# Substitutions in a minibinder against WhiG

The target is the bacterial RNA polymerase sigma factor WhiG.

Target sequence: MSLDAVSPADWDKLSTVDRYSCDSFTFSSHGYDLHIDNELVAEAFASLPKDEQSILILRFVLDLTDEEIGRLMGMSRSAVQRHRTSTLKDLRIKLMAFMPEGG

Starting binder sequence: MSSSSSDNAEVYLAIALIVLLNSKEANPEAKRVAQSMLMEAVESPEISPEIVTRGYRRLMRALRSRRIRRIVRRRYRRWLRRR

The two are predicted to dock like this:
């Protein structure tokens, strides 16, 4: 986007636009900062317990194996697998709840 | 086929989430495709294997990041082996 051709009157209009509507949905886990710009996904993710947020980041963003996640979180590989499956189910429920279906 | 439709919907949701959780790295076209897949997976618990494969191919065609493509491909290939 070009910044040229903005007049002083346009500055007034720009300052009244909701440029702050997208607060960053930023989440931290194990030193990694995650930013989600999709409002539906960000709200659903934010509603999850911290352990579930961590599993999603470690598995899907950082691409760690269930074994590696288990070592980081003090869980067996099979416990991580069950927790990850439950986490996806919980996330789906949250996504359904936040969908703007008026019906 | 013995794979359940909930397994298909789950993998469809998962590959869309991989893209949407990597918001800074994913290009806009890939995020738009992933969002469409997300809504389908959430609204319809019965996703056919053919829909999963078509969505996967559409998403891979749109994705520009080699890292995200690798993660999505690995998840899709795991689902294929379980079928």
């Amino acid at each position: 986007m070009s910044l040229d051709a903005v007049s002083p009157a346009d500055w007034d209009k720009l300052s009244t636009v909701d440029r702050y509507s997208c607060d960053s949905f930023t989440f931290s886990s194990h030193g990694y900062d995650l930013h989600i710009d999709n409002e539906l996904v960000a709200e659903a993710f934010a509603s999850l317990p911290k352990d579930e947020q961590s599993i999603l980041i470690l598995r899907f963003v950082l691409d760690l194996t269930d074994e590696e996640i288990g070592r980081l979180m003090g869980m067996s590989r099979s416990a991580v697998q069950r927790h990850r499956t439950s986490t996806l189910k919980d996330l789906r429920i949250k996504l359904m709840a936040f969908m703007p279906e008026g019906g | 086929m013995s794979s359940s439709s909930s397994d298909n919907a789950e993998v469809y949701l998962a590959i869309a989430l991989i893209v949407l959780l990597n918001s800074k790295e994913a290009n806009p076209e890939a995020k738009r495709v992933a969002q469409s897949m997300l809504m389908e997976a959430v609204e319809s618990p019965e996703i056919s294997p053919e829909i999963v494969t078509r969505g996967y191919r559409r998403l891979m065609r749109a994705l520009r990041s080699r890292r995200i493509r690798r993660i999505v491909r690995r998840r899709y290939r795991r689902w294929l082996r379980r079928r």

All structures and binding outcomes here are computed predictions, and none comes from an assay.

## Design 1: E10D, L13G and L21A

The predicted effect of E10D, L13G and L21A is to weaken binding greatly. In the starting binder's first helix, Leu13 lies against target Arg92, Leu21 meets target Ile36, and Glu10 grazes target Thr85. The variant cannot be placed reliably on the target. Stripping two leucines plausibly removes needed hydrophobic surface, and glycine may loosen the helix. The starting design remains the running best.

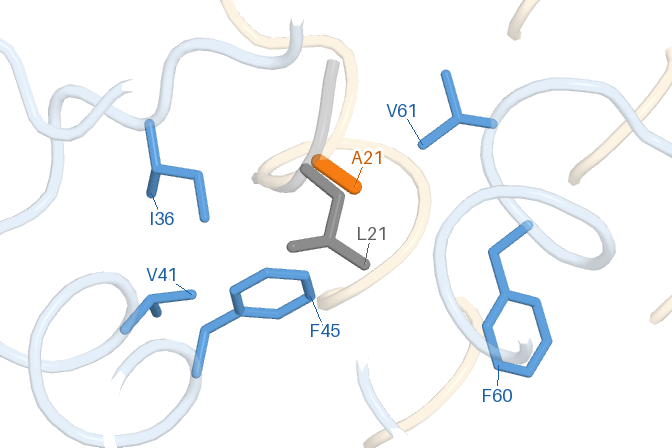
L21A is overlaid on the earlier pose near target Ile36, Phe45 and Val61, with the old side chain gray, the new one orange and target residues blue. The close-ups each come from a single predicted structure, whose polar contacts are dashed; the discussion ignores those that don't recur across predictions.

## Design 2: L20A and R74Y

With L20A and R74Y, the binder is predicted to hold the target less firmly. Binder Ala20 still touches target Val41, as leucine does, but offers less surface. In the binder's fourth helix, tyrosine gives up Arg74's salt bridge to target Asp63 and finds no lasting partner. Either change could explain the decline.

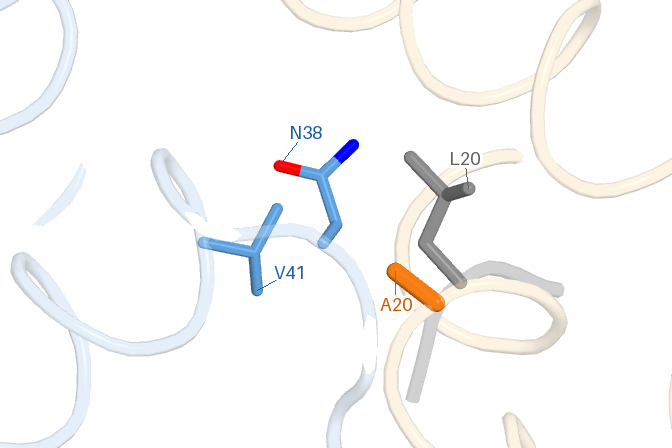
L20A is shown with target Asn38 and Val41.

## Design 3: L17F and I18E

Predicted binding after L17F and I18E is far weaker. Binder Leu17 and Ile18 originally rest on target Leu91 and Phe60, respectively, and the variant has no dependable bound arrangement. The larger ring may crowd the interface, while glutamate would bring a charge onto a nonpolar surface.

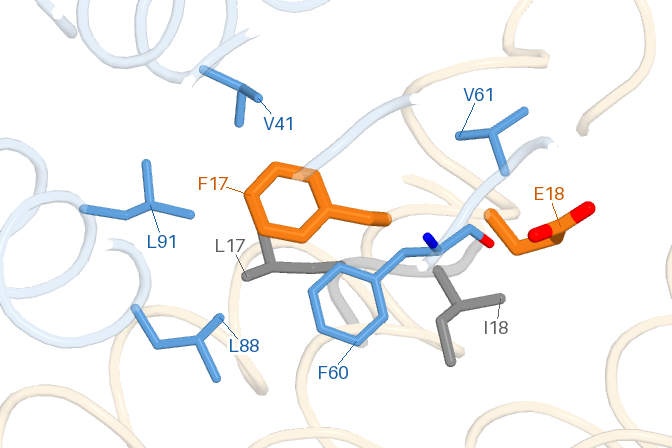
L17F and I18E appear with target residues including Phe60, Leu88 and Leu91.

## Design 4: L13S and K31Y

What L13S and K31Y do to computed binding is weaken it sharply. Serine at binder position 13 loses the leucine's contact with target Arg92. In the second helix, Lys31's salt bridge to target Asp37 gives way to tyrosine lying against target Asn38. That new contact seems a poor exchange for the lost packing and charge pairing.

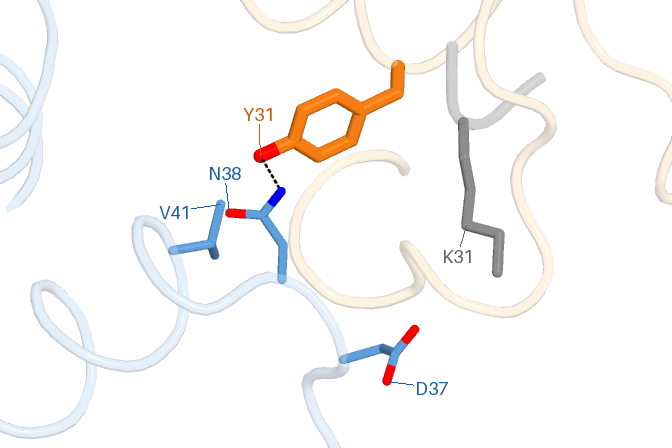
K31Y is drawn beside target Asp37, Asn38 and Val41.

## Design 5: L20T and L38A

With L20T and L38A, the modelled binder grips less firmly. Binder Thr20 keeps the contact with target Val41 but brings a hydroxyl to a hydrophobic spot, and Ala38 cannot reach target Leu95 as leucine does. New packing elsewhere, on target Leu34 and Leu88, apparently fails to compensate.

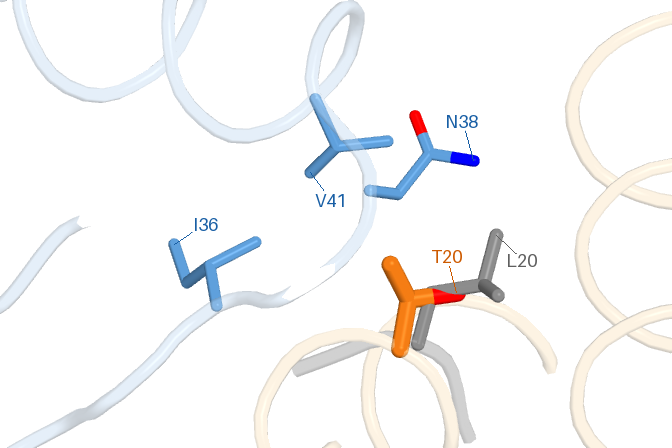
L20T is shown with target Ile36, Asn38 and Val41.

## Design 6: K24R and E43R

Binding after K24R and E43R is predicted to be stronger, and both substitutions pass into the new running best. Binder residue 24, in a loop, still lies against target His35, and residue 43 still meets target Met99, so the contacts do not explain the gain. One possibility is that a positive charge at 43 suits the nearby target Glu101.

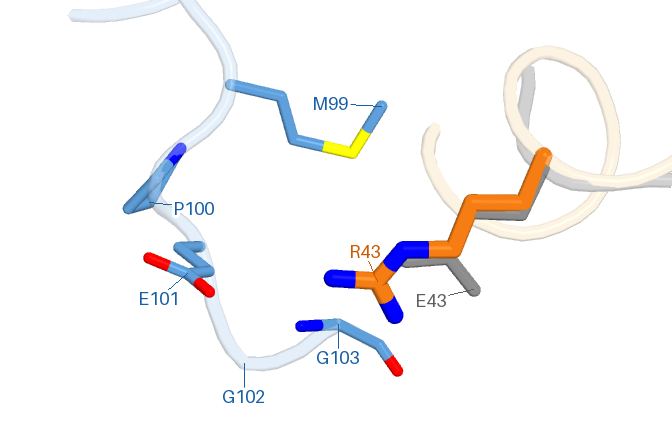
E43R appears with target residues Met99 through Gly103.

## Design 7: L21E, R24K and R67E

The expected effect of L21E, R24K and R67E is a large loss of binding. In the running best, binder Leu21 meets target Ile36, Arg24 meets target His35, and Arg67 hydrogen-bonds to the backbone of target Val61. The variant yields no trustworthy complex. Since the starting design accommodates Lys24, suspicion falls on the glutamates: one would bury a charge, and the other cannot donate arginine's hydrogen bond.

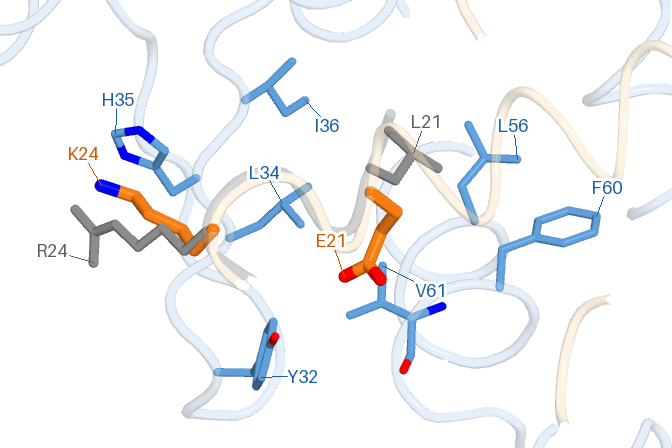
L21E and R24K are overlaid on the earlier pose near target His35, Ile36, Phe60 and Val61.

## Design 8: E10L, L38P and P45R

With E10L, L38P and P45R, the binder is predicted to hold about as firmly, so the running best stands. Binder Leu10 keeps glutamate's contact with target Leu88 and adds target Lys89. Residue 38 moves from target Leu95 to Val41, and residue 45 loses a faint touch on target Arg92. Binder Leu21 gains packing on target Phe60 and Val61, which may offset contacts lost by binder Leu20 and Ser23.

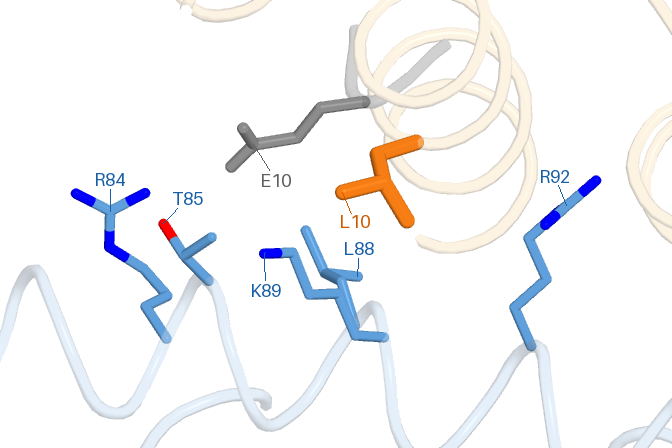
E10L is drawn with target residues including Thr85, Leu88 and Lys89.

## Design 9: L17D, L20P and Q35V

Computed binding after L17D, L20P and Q35V is much weaker. The replaced leucines cover target Leu91 and Val41, and binder Gln35 hydrogen-bonds to target Asn38. No reliable pose emerges afterward. Likely causes are a carboxylate on the first helix's hydrophobic face and a proline that interrupts its backbone hydrogen bonding.

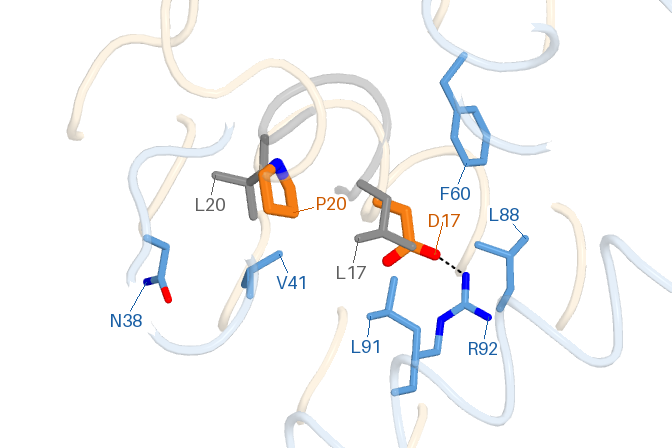
L20P and L17D appear with target residues including Val41, Leu88 and Leu91.

## Design 10: N22L, R24S and R74Q

What N22L, R24S and R74Q do to predicted binding is weaken it severely. Binder residue 22 stays against target Val61, but Ser24 only brushes target His35 and Asp37, and Gln74 reduces the salt bridge with target Asp63 to a glancing contact. Binder Ser23 also loses its packing. Long, positive side chains at 24 and 74 may help secure these separate parts of the interface.

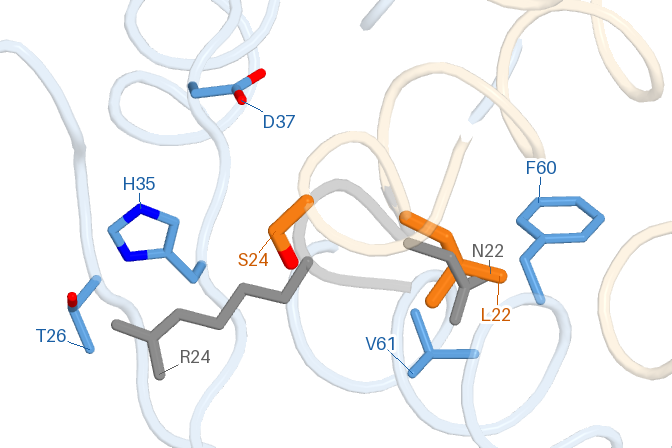
N22L and R24S are shown near target His35, Asp37 and Val61.

## Design 11: S23N, Q35I and R43M

With S23N, Q35I and R43M, the binder's predicted hold is looser. Unlike serine, binder Asn23 makes no hydrogen bond to target Asp37, although it still lies against it. Binder Ile35 touches target Asn38 without glutamine's hydrogen bond, and Met43 stays on target Met99 without arginine's charge. The lost polar interactions may contribute, but no single cause is isolated.

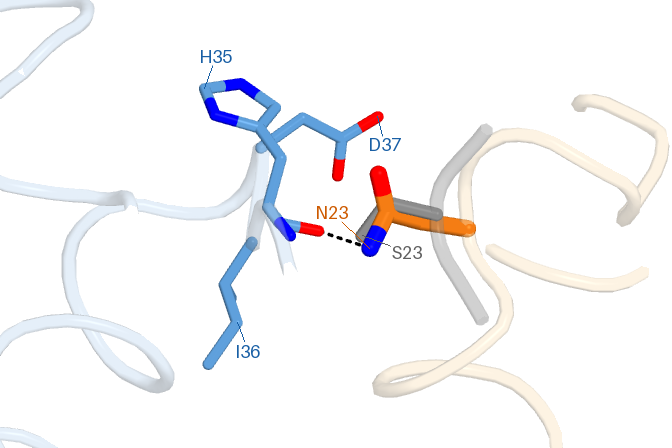
S23N is drawn with target His35, Ile36 and Asp37.

## Design 12: A9R and A14G

Modelled binding after A9R and A14G is stronger, and both join the running best. Binder Arg9 reaches target Arg92, where alanine has no stable contact. Their charges are alike, but arginines can stack through their flat guanidinium groups. Binder Gly14 only grazes target Phe60, which alanine rests against. Removing that methyl may let the helix settle differently, consistent with a new hydrogen bond from binder Glu10 to target Thr85 and new packing of binder Leu21 on target Val61.

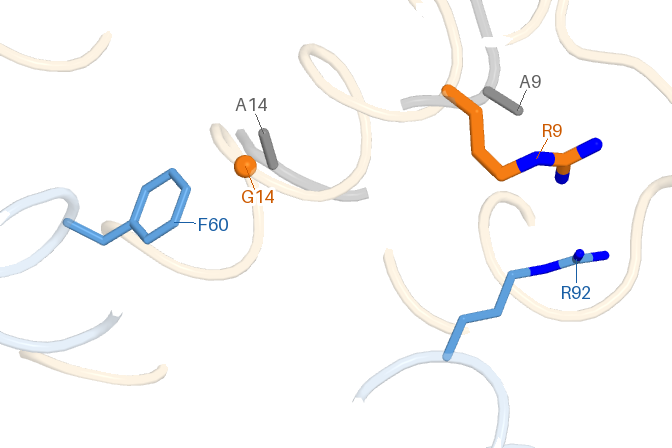
A9R and A14G appear with target Phe60 and Arg92.

## Design 13: S23Y and I71A

The computed effect of S23Y and I71A is to weaken binding greatly. Binder Tyr23 lies against target His35 and Asp37 but lacks serine's hydrogen bonding, and Ala71 loses isoleucine's contact with target Asp63. The ring may be too bulky for this loop, though the loss in the fourth helix could matter as much.

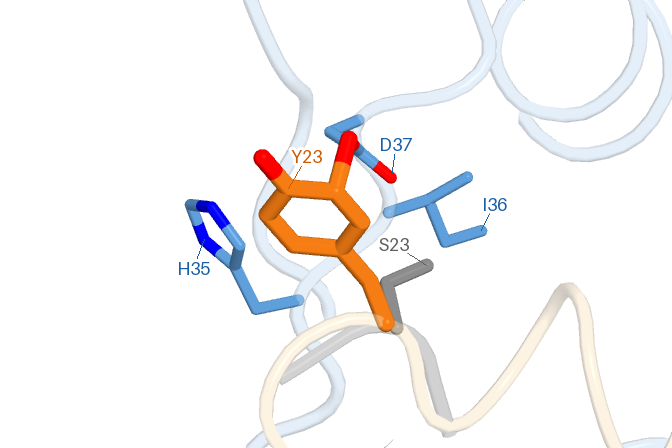
S23Y is shown with target His35, Ile36 and Asp37.

## Design 14: I18S and M39V

With I18S and M39V, the binder is expected to hold about as firmly, and neither is kept. Binder Val39 preserves the contact with target Met99. Binder Ser18 largely withdraws from target Phe60, while binder Arg75 gains contact with that ring and may compensate. Isoleucine at 18 thus looks dispensable here, suggesting that design 3 suffers from the added charge or from L17F.

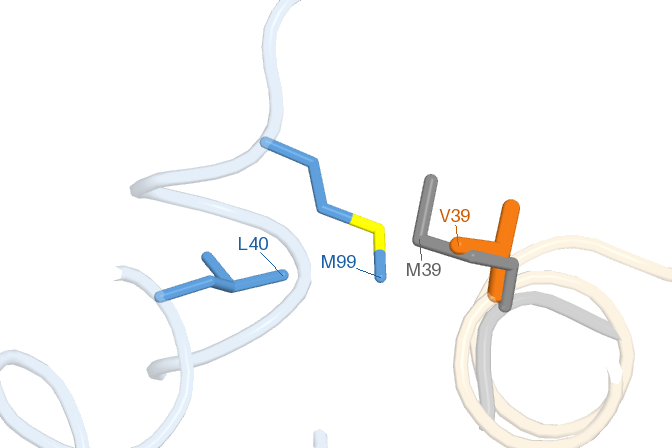
M39V is drawn beside target Leu40 and Met99.

## Design 15: A34G, R75E and R83Q

Predicted binding after A34G, R75E and R83Q is stronger, making this the running best. Binder Arg75 pairs with target Asp63 and bonds to the backbone of target Arg59, but sits close to that arginine's positive charge. Glu75 instead forms a salt bridge with target Arg59 and rests on target Phe60. Turning repulsion into attraction is a plausible explanation. Binder positions 34 and 83 have no persistent target contact before or after, though they could contribute indirectly.

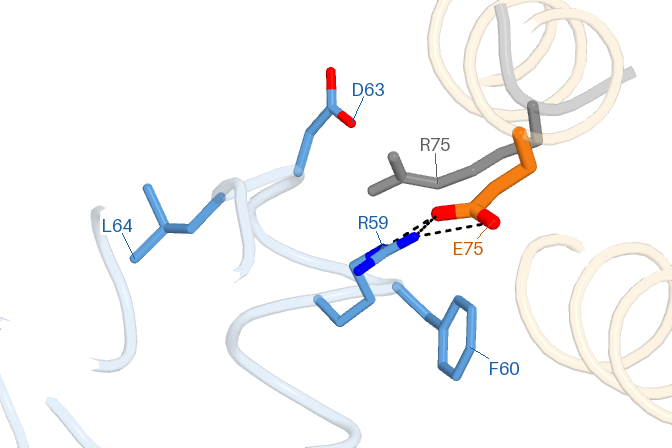
R75E appears with target Arg59, Phe60, Asp63 and Leu64.

## Design 16: R9Q and S23A

What R9Q and S23A do to modelled binding is leave it about as it is, and the running best is unchanged. Binder Gln9 scarcely reaches target Arg92, shedding both packing and repulsion. Binder Ala23 stays against target Asp37 but loses serine's hydrogen bonding and its contact with target Ile36. Unless the two changes cancel, neither the arginine nor the hydroxyl is essential.

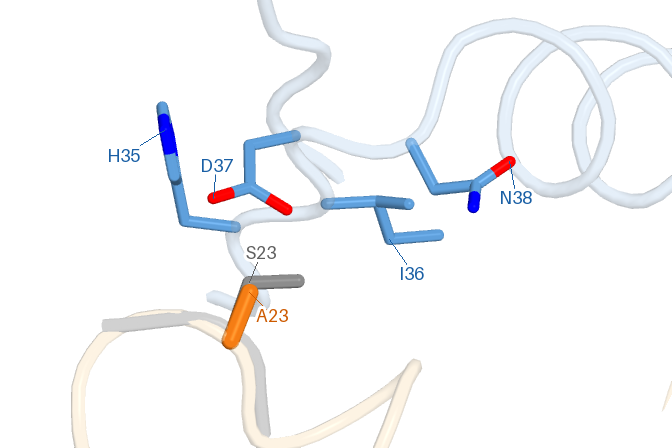
S23A is shown with target His35 through Asn38.

## Design 17: L13T and S23F

With L13T and S23F, the binder is predicted to hold less firmly. Binder Thr13 retains only a trace of leucine's packing on target Leu88. Binder Phe23 leaves serine's site at target Ile36 and Asp37 and skims target Leu14 and Val17, while binder Leu20, Glu75 and Arg78 also lose contacts. The shift suggests too much bulk at 23, too little at 13, or both.

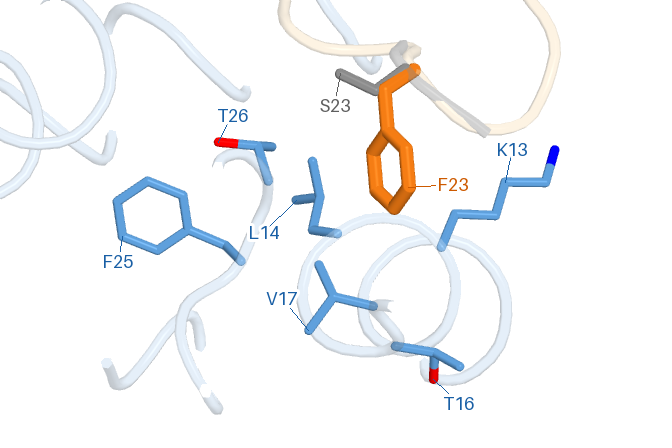
S23F is shown with the old binder overlaid on the new pose, near target Leu14, Val17 and Phe25.

## The resulting binder

The best design overall is design 15, which carries A9R, A14G, K24R, A34G, E43R, R75E and R83Q. Its predicted binding is far stronger than the starting design's, and its interface is modelled with confidence.

Final binder sequence: MSSSSSDNREVYLGIALIVLLNSREANPEAKRVGQSMLMEAVRSPEISPEIVTRGYRRLMRALRSRRIRRIVRREYRRWLRRQ

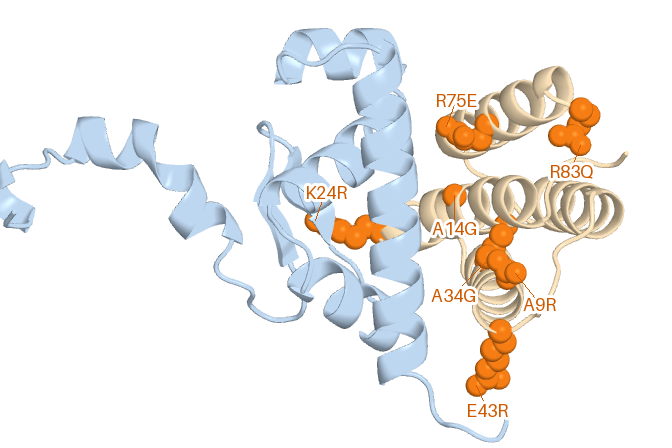
The whole final complex shows the target in pale blue and the binder in pale orange, with side chains that differ from the start as orange spheres.

## What WhiG wants from a binder

The predictions favor a leucine-rich face on the binder's first helix: Leu13 on target Leu88, Leu17 on target Leu91, Leu20 on target Val41, and Leu21 among target Ile36, Phe45 and Val61. Every design replacing one of these fares worse, although always alongside other substitutions. Binder Leu38, Met39 and Val42 extend the nonpolar surface over target Leu95, Met96 and Met99. Binder positions 18 and 39 appear to tolerate smaller side chains.

Around this core, the predictions favor complementary charges: binder Lys31 with target Asp37, Arg74 with target Asp63, Glu75 with target Arg59, and Glu10 with target Arg84, though leucine also seems acceptable at 10. They also favor the arginine pair at binder positions 24 and 43, against target His35 and Met99. At binder position 23, small size seems to matter more than hydrogen bonding, with serine or alanine accommodated.

The changes to avoid, on these predictions, are bulk at position 23, loss of the positive charge facing target Asp63, and small, polar, acidic or proline replacements for the first helix's interface leucines.